Interviewer: The target is the VapC45 PIN like domain-containing protein from Sphingobacteriales.

Target sequence: MEILFDRNHPKSLVEAIRLIQNLDLAEEHTVSFYDTSTNDSDLHNPVLLRLDRHRKGIEPATEILFESGFRVVAIKFPKQEPDFFDLSLVVMGMWPKILELLREKQTPFIYKCNGLLGRLIKVKE

Starting minibinder: MSEEVRRLKRELKEKMRELMKKLRRELGSEEKARKEYYFLGGLEFAVAMKSNNPKILRRAIRIAKEYLQ

Predicted structure:
Amino acid sequence: MEILFDRNHPKSLVEAIRLIQNLDLAEEHTVSFYDTSTNDSDLHNPVLLRLDRHRKGIEPATEILFESGFRVVAIKFPKQEPDFFDLSLVVMGMWPKILELLREKQTPFIYKCNGLLGRLIKVKE
Amino acid sequence: MSEEVRRLKRELKEKMRELMKKLRRELGSEEKARKEYYFLGGLEFAVAMKSNNPKILRRAIRIAKEYLQ
Repeated sequence: MEILFDRNHPKSLVEAIRLIQNLDLAEEHTVSFYDTSTNDSDLHNPVLLRLDRHRKGIEPATEILFESGFRVVAIKFPKQEPDFFDLSLVVMGMWPKILELLREKQTPFIYKCNGLLGRLIKVKE
Repeated sequence: MSEEVRRLKRELKEKMRELMKKLRRELGSEEKARKEYYFLGGLEFAVAMKSNNPKILRRAIRIAKEYLQ
């Protein structure tokens, strides 16, 4: 399964997750950034982790991803600049739950990842 | 590619340029404007530009217009 981060996430965080997965030989996921030059028809059941600064709800543009066939997890982080360690704690701490969601649901969705509550909250499906 | 899809892509491209101009004026810096553009919807507009689905393109145009308000 190909898991894509938007480019607003720190490169070091995405690299760290990728390295941890390489140590787990049972891991079946690839982790990278979404590249706007990609031919999207080459993506198989794409998953995108979107950094979301919108204070209430989710960023309206996220609907475009859902309608385009993406499974979307909106990582809620309402700061102008991501604090690397705080964002890393949210993403890594929620990683097992994110993977469980991706195993369970194979059709497009939008979920919010709320690090304060430790929860994935359905927005759309 | 249909004529409707071509027209919608031209309109979306125009709205994307207008949004970038608005952000440059408001933020006073190309770097800050580009960063804010991608936090708002820059990735999503790029996804829409690759689509041949008029519904997706119309959604993207409407959202870009909302950001221009």

Designer: All structures and binding effects here are computed predictions, not measurements.

Interviewer: The first round makes E36M and I56A in the binder. E36 forms a salt bridge with target R53, and I56 rests against target E67 and S68. What happens?

Designer: The modelled interface deteriorates sharply, with no reliable placement for the binder. Methionine lacks the charge and alanine offers less surface, so either could be responsible.

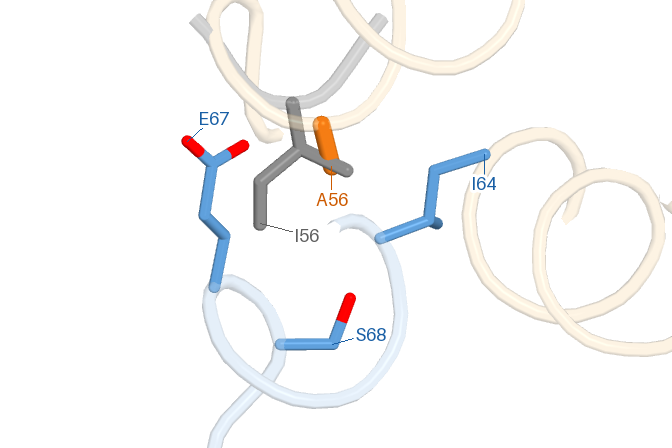
I56A overlaid on the parent's pose near target I64, E67 and S68, with the old side chain gray, the new one orange and target residues blue. These views use one predicted model apiece and draw its polar contacts as dashes; the text goes by what most predictions agree on, which may be fewer bonds.

Interviewer: Next are L40F and A60V. Binder L40 makes a backbone hydrogen bond with target R50, and A60 touches target I64.

Designer: Predicted binding is greatly reduced, and the pose is uncertain. Both replacements are bulkier, so crowding is possible.

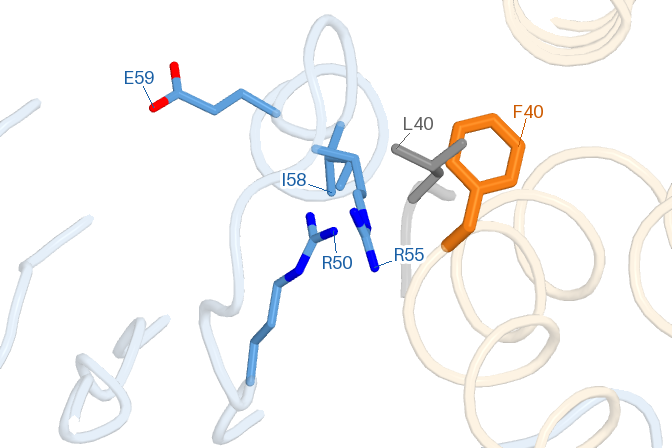
L40F with target R50, R55, I58 and E59.

Interviewer: What about F39I and K50V? Binder F39 lies against target N8, L51 and R53, with a backbone hydrogen bond to R50. Binder K50 hydrogen-bonds to target Y34 and the T36 and T38 backbone, and pairs with D40.

Designer: The modelled interface deteriorates badly, leaving no trustworthy pose. Valine cannot supply lysine's polar bonds, though losing the ring at 39 may matter too.

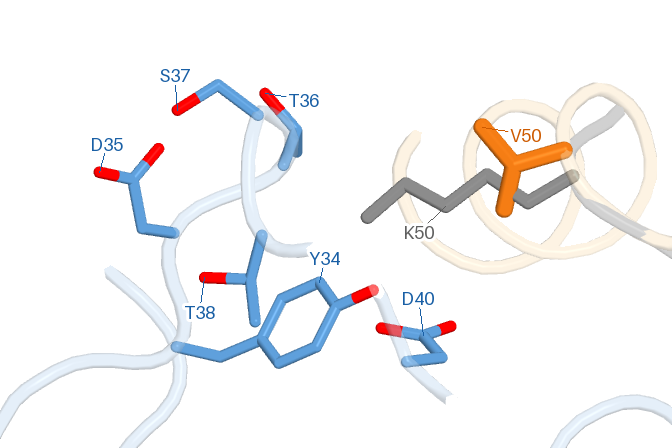
K50V overlaid on the parent's pose near target Y34, T36, T38 and D40.

Interviewer: E36D shortens the binder's partner for target R53, while F45L replaces a ring that meets target I64.

Designer: Predicted binding is reduced. Aspartate keeps the salt bridge, but L45 only grazes I64, and binder L43 trades target L48 and L65 for D35. Thinner hydrophobic packing is a plausible cause.

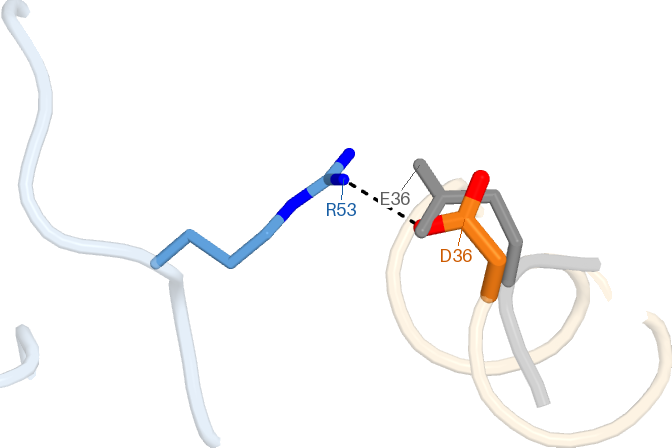
E36D with target R53.

Interviewer: Now F39M and E44N. Binder F39 covers target N8, L51 and R53. Binder E44 pairs with target R50 and lies along A61, T62, I64 and L65.

Designer: There is a large deterioration in the modelled interface. M39 misses L51, and N44 hydrogen-bonds to the A61 backbone but gives up the salt bridge. Binder L40 also loses its bond to R50, so weaker anchoring there may contribute.

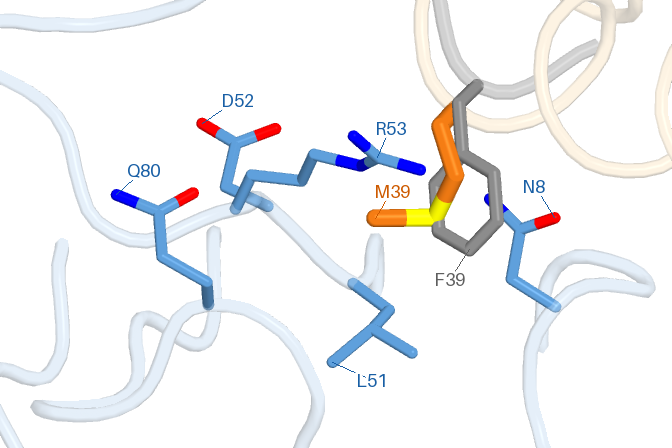
F39M with target N8, L51 and R53.

Interviewer: F39Q changes that same ring, together with I63K, where the binder's isoleucine contacts target A61 and I64.

Designer: Predicted binding is much reduced, with no dependable pose. Both edits make hydrophobic contact residues polar, which probably suits these spots poorly.

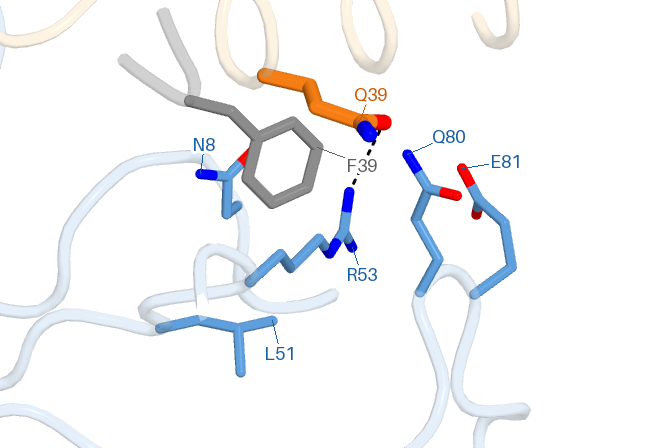
F39Q with target N8, L51 and R53.

Interviewer: How do Y38N and A60Q fare? Binder Y38 has a backbone hydrogen bond with target N8, and A60 sits against target I64.

Designer: The modelled interface deteriorates markedly, and the binder shifts. N38 keeps the N8 bond and meets target R7, but Q60 finds no stable contact, and the bonds from binder E36 to R53 and F39 to R50 disappear. Glutamine may be too large for alanine's place, though the edits aren't separated.

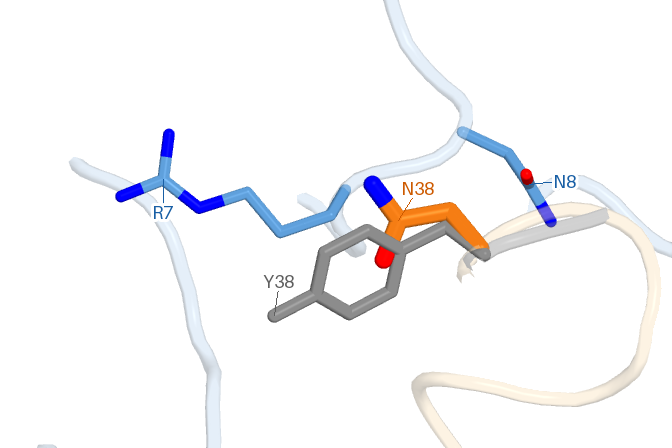
Y38N near target R7 and N8, with the old binder overlaid on the new pose.

Interviewer: Then E36D, again opposite target R53, comes with G41S. Binder G41 is a loop residue that just brushes target R50 and A61.

Designer: Predicted binding is heavily reduced, and the placement is unreliable. Aspartate held its salt bridge earlier, so I suspect the loop needs glycine's flexibility or small size.

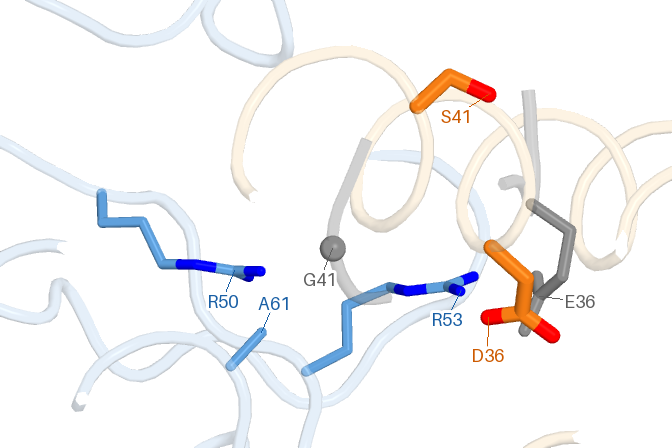
G41S and E36D overlaid on the parent's pose near target R50, R53 and A61.

Interviewer: Consider L40Q and Y67F. Binder L40 has its backbone bond to target R50, and Y67 hydrogen-bonds to target E59.

Designer: The modelled interface improves, and this becomes the parent. Q40 only skims R50 and A61, and F67 has no lasting target contact. Binder K35 gains a backbone bond to target N8, and R59 reaches target I64 as F45 and A60 leave it. These contacts don't clearly explain the gain.

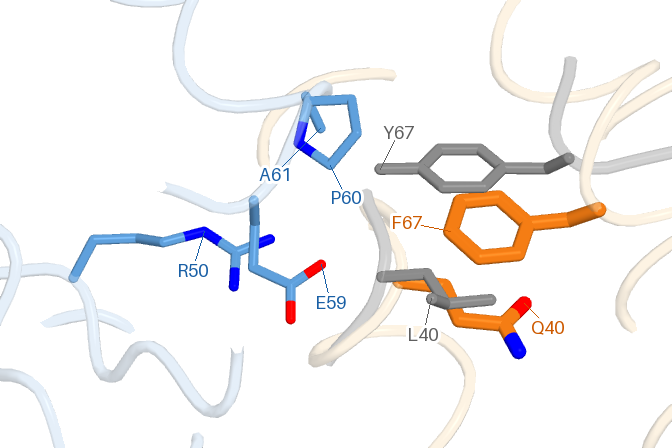
L40Q and Y67F with target R50, E59, P60 and A61.

Interviewer: From that parent come Y38L and F39E. Binder Y38 now leans on target R7, and F39 still spans N8, L51 and R53.

Designer: Predicted binding is strongly reduced. L38 contacts N8 and the binder's E39 forms a salt bridge with R53, but E39 leaves N8 and L51, and binder E36 loses R53. The new charge seems to displace an existing pairing while sacrificing packing.

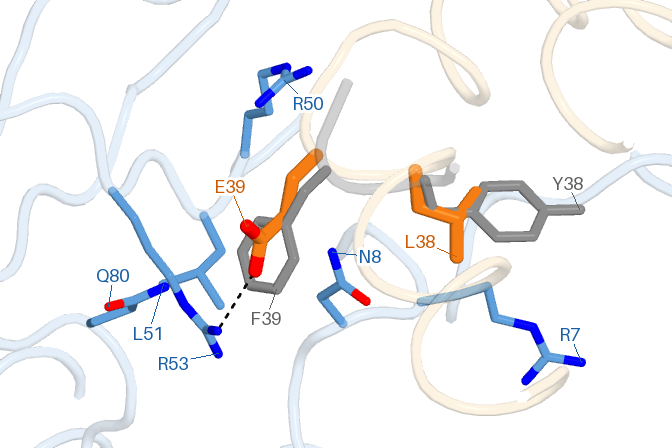
F39E and Y38L with target R7, N8, R50, L51 and R53.

Interviewer: And F39R with L43P? The first replaces that ring again, while binder L43, in a helix, nestles against target D6, Y34, L48 and L65.

Designer: The modelled interface deteriorates severely. R39 pairs with target E81 but abandons N8 and L51, and P43 makes no consistent contact. Proline may also distort the helix, since binder V47 and K50 lose contacts further along it.

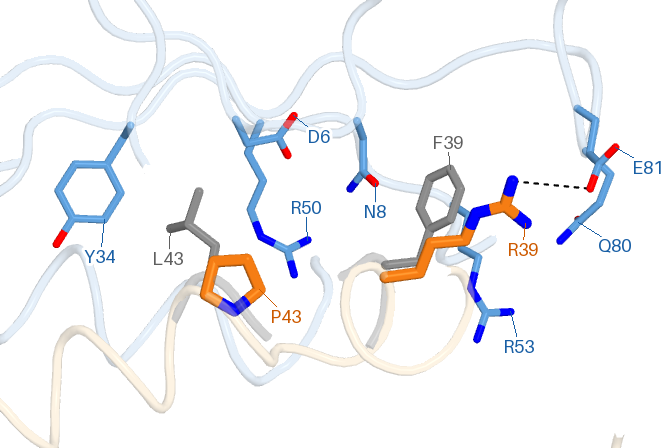
F39R and L43P with target D6, N8, Y34, R53 and E81.

Interviewer: F39H and L43I alter the same binder positions, facing target N8, L51 and R53, and target D6, Y34, L48 and L65, respectively.

Designer: Predicted binding is essentially unchanged, so the parent stays. H39 keeps phenylalanine's contacts and adds a hydrogen bond to N8, while I43 touches R7 and Y34. A flat ring may be what position 39 needs.

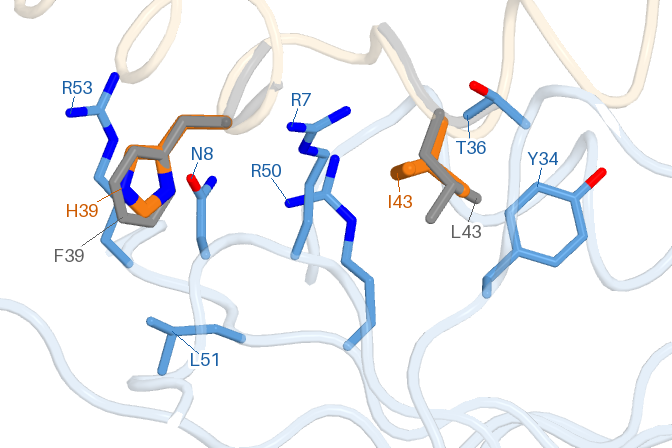
F39H and L43I with target R7, N8, Y34, L51 and R53.

Interviewer: What of E44Y and K50R? Binder E44 pairs with target R50, and binder K50 bonds to target Y34, T36, T38 and D40.

Designer: Predicted binding is reduced drastically, with no credible pose. Tyrosine removes the acid facing the target's R50, and arginine, although still positive, may not fit lysine's site.

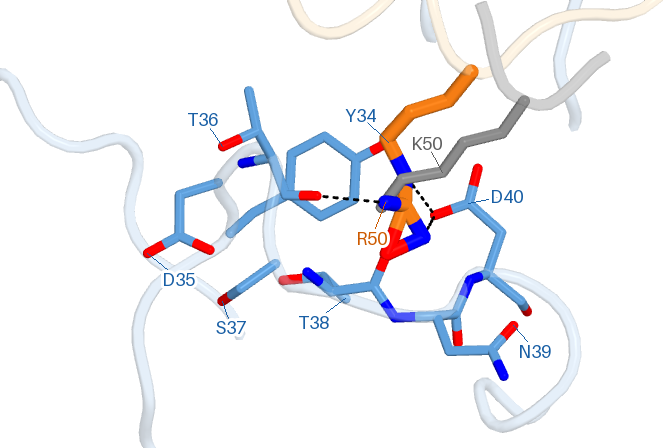
K50R with target Y34, T36, T38 and D40.

Interviewer: Y38R and E44I follow. Binder Y38 touches target R7, and E44 has that salt bridge with target R50.

Designer: Again the modelled interface deteriorates greatly and the pose is unresolved. Arginine could repel R7, and isoleucine cannot pair with R50. Every replacement of E44 has fared badly, though always alongside another edit.

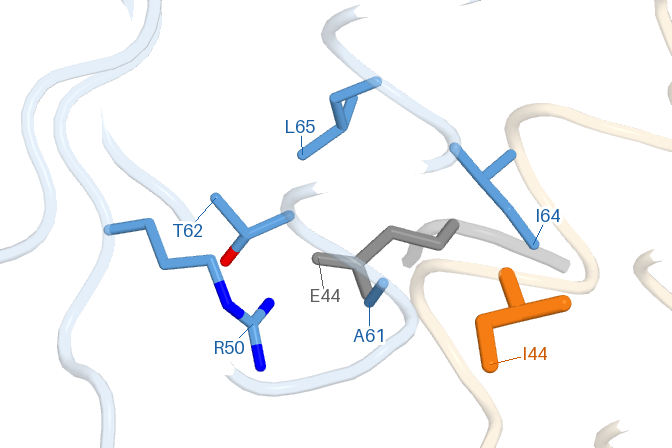
E44I with target R50, A61, I64 and L65.

Interviewer: Now Y38N and L43E. Binder Y38 lies on target R7, and L43 on target D6, Y34, L48 and L65.

Designer: Predicted binding is improved, and both edits enter the parent. N38 keeps R7 and adds a backbone bond to N8. E43 forms a salt bridge with R7, hydrogen-bonds to its backbone, and contacts D6, Y34 and target T36. Binder F45 and A60 also regain target I64. Engaging R7 probably outweighs the nearby negative charge of D6, but the edits share the credit.

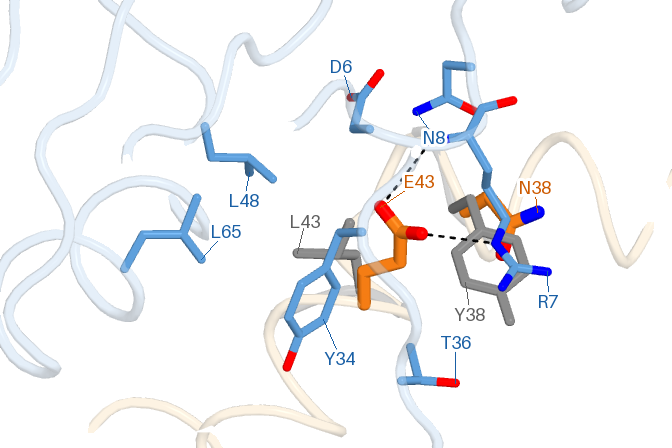
L43E and Y38N with target D6, R7, N8, Y34 and T36.

Interviewer: Next, N38E and E43L. Binder N38 contacts target R7 and N8, and E43 pairs with R7.

Designer: The modelled interface deteriorates. Leucine recovers its old packing without the R7 bonds, and E38 scarcely reaches target N8 and R50. This supports the value of engaging R7, without isolating either position.

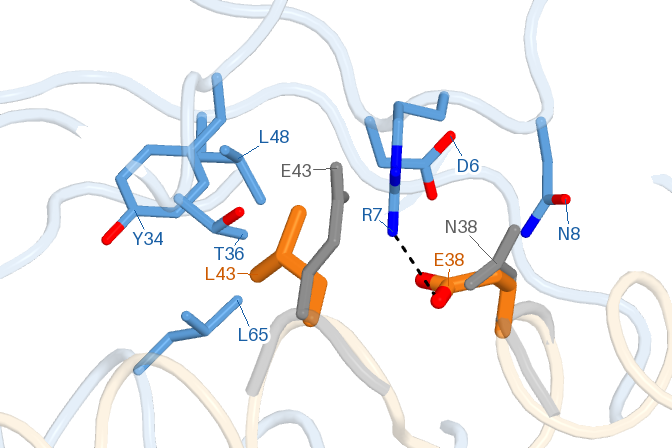
E43L and N38E with target D6, R7, N8, Y34, L48 and L65.

Interviewer: What about F39Y and K50Q? Binder F39 covers target N8, L51 and R53, and binder K50 bonds to target Y34, T36, T38 and D40.

Designer: Predicted binding holds about level, and neither edit is kept. Y39 preserves the ring's contacts. Q50 loses Y34, T36 and the salt bridge but hydrogen-bonds to D40 and the T38 backbone, suggesting that hydrogen bonding can stand in for charge here.

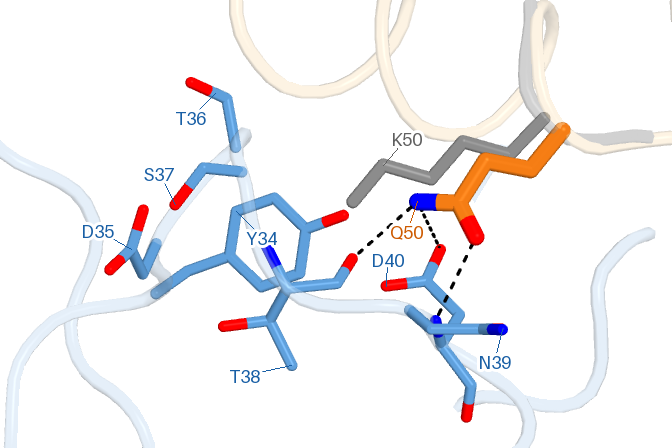
K50Q with target Y34, T36, T38 and D40.

Interviewer: Which design comes out best overall?

Designer: The one carrying Y38N, L40Q, L43E and Y67F. Its modelled interface is confident and greatly improved over the start.

Final sequence: MSEEVRRLKRELKEKMRELMKKLRRELGSEEKARKEYNFQGGEEFAVAMKSNNPKILRRAIRIAKEFLQ

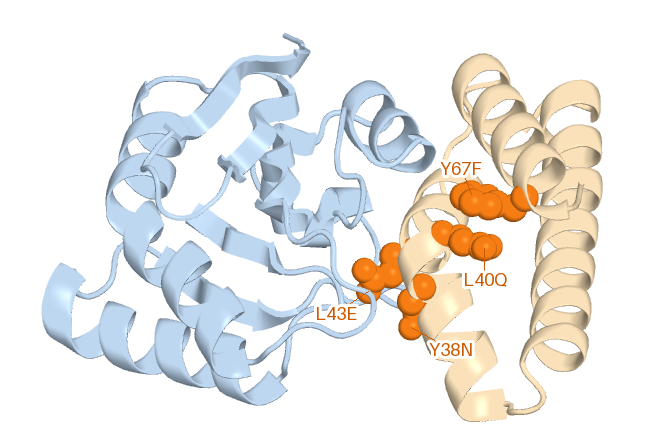
The final complex, with the target pale blue, the binder pale orange and side chains that differ from the start as orange spheres.

Interviewer: So what does this target want from a binder?

Designer: The predictions favor acids facing its arginines: binder E36 at R53, E43 at R7 and E44 at R50. They favor an aromatic ring at binder 39 against target N8, L51 and R53, with histidine and tyrosine apparently tolerated, and asparagine at 38 when combined with E43. Binder 50 suits lysine, or perhaps glutamine, bonding around target T38 and D40.

Hydrophobic packing completes the modelled interface: binder F45, A60 and I63 meet target I64, V47 meets Y34 and F70, and I56 meets E67 and S68, where binder R59 adds a salt bridge to E67.

The predictions disfavor losing the ring at binder 39 or the acid at 44, enlarging A60, replacing G41, and putting proline at 43. Because the edits came in pairs, each of these lessons is an inference.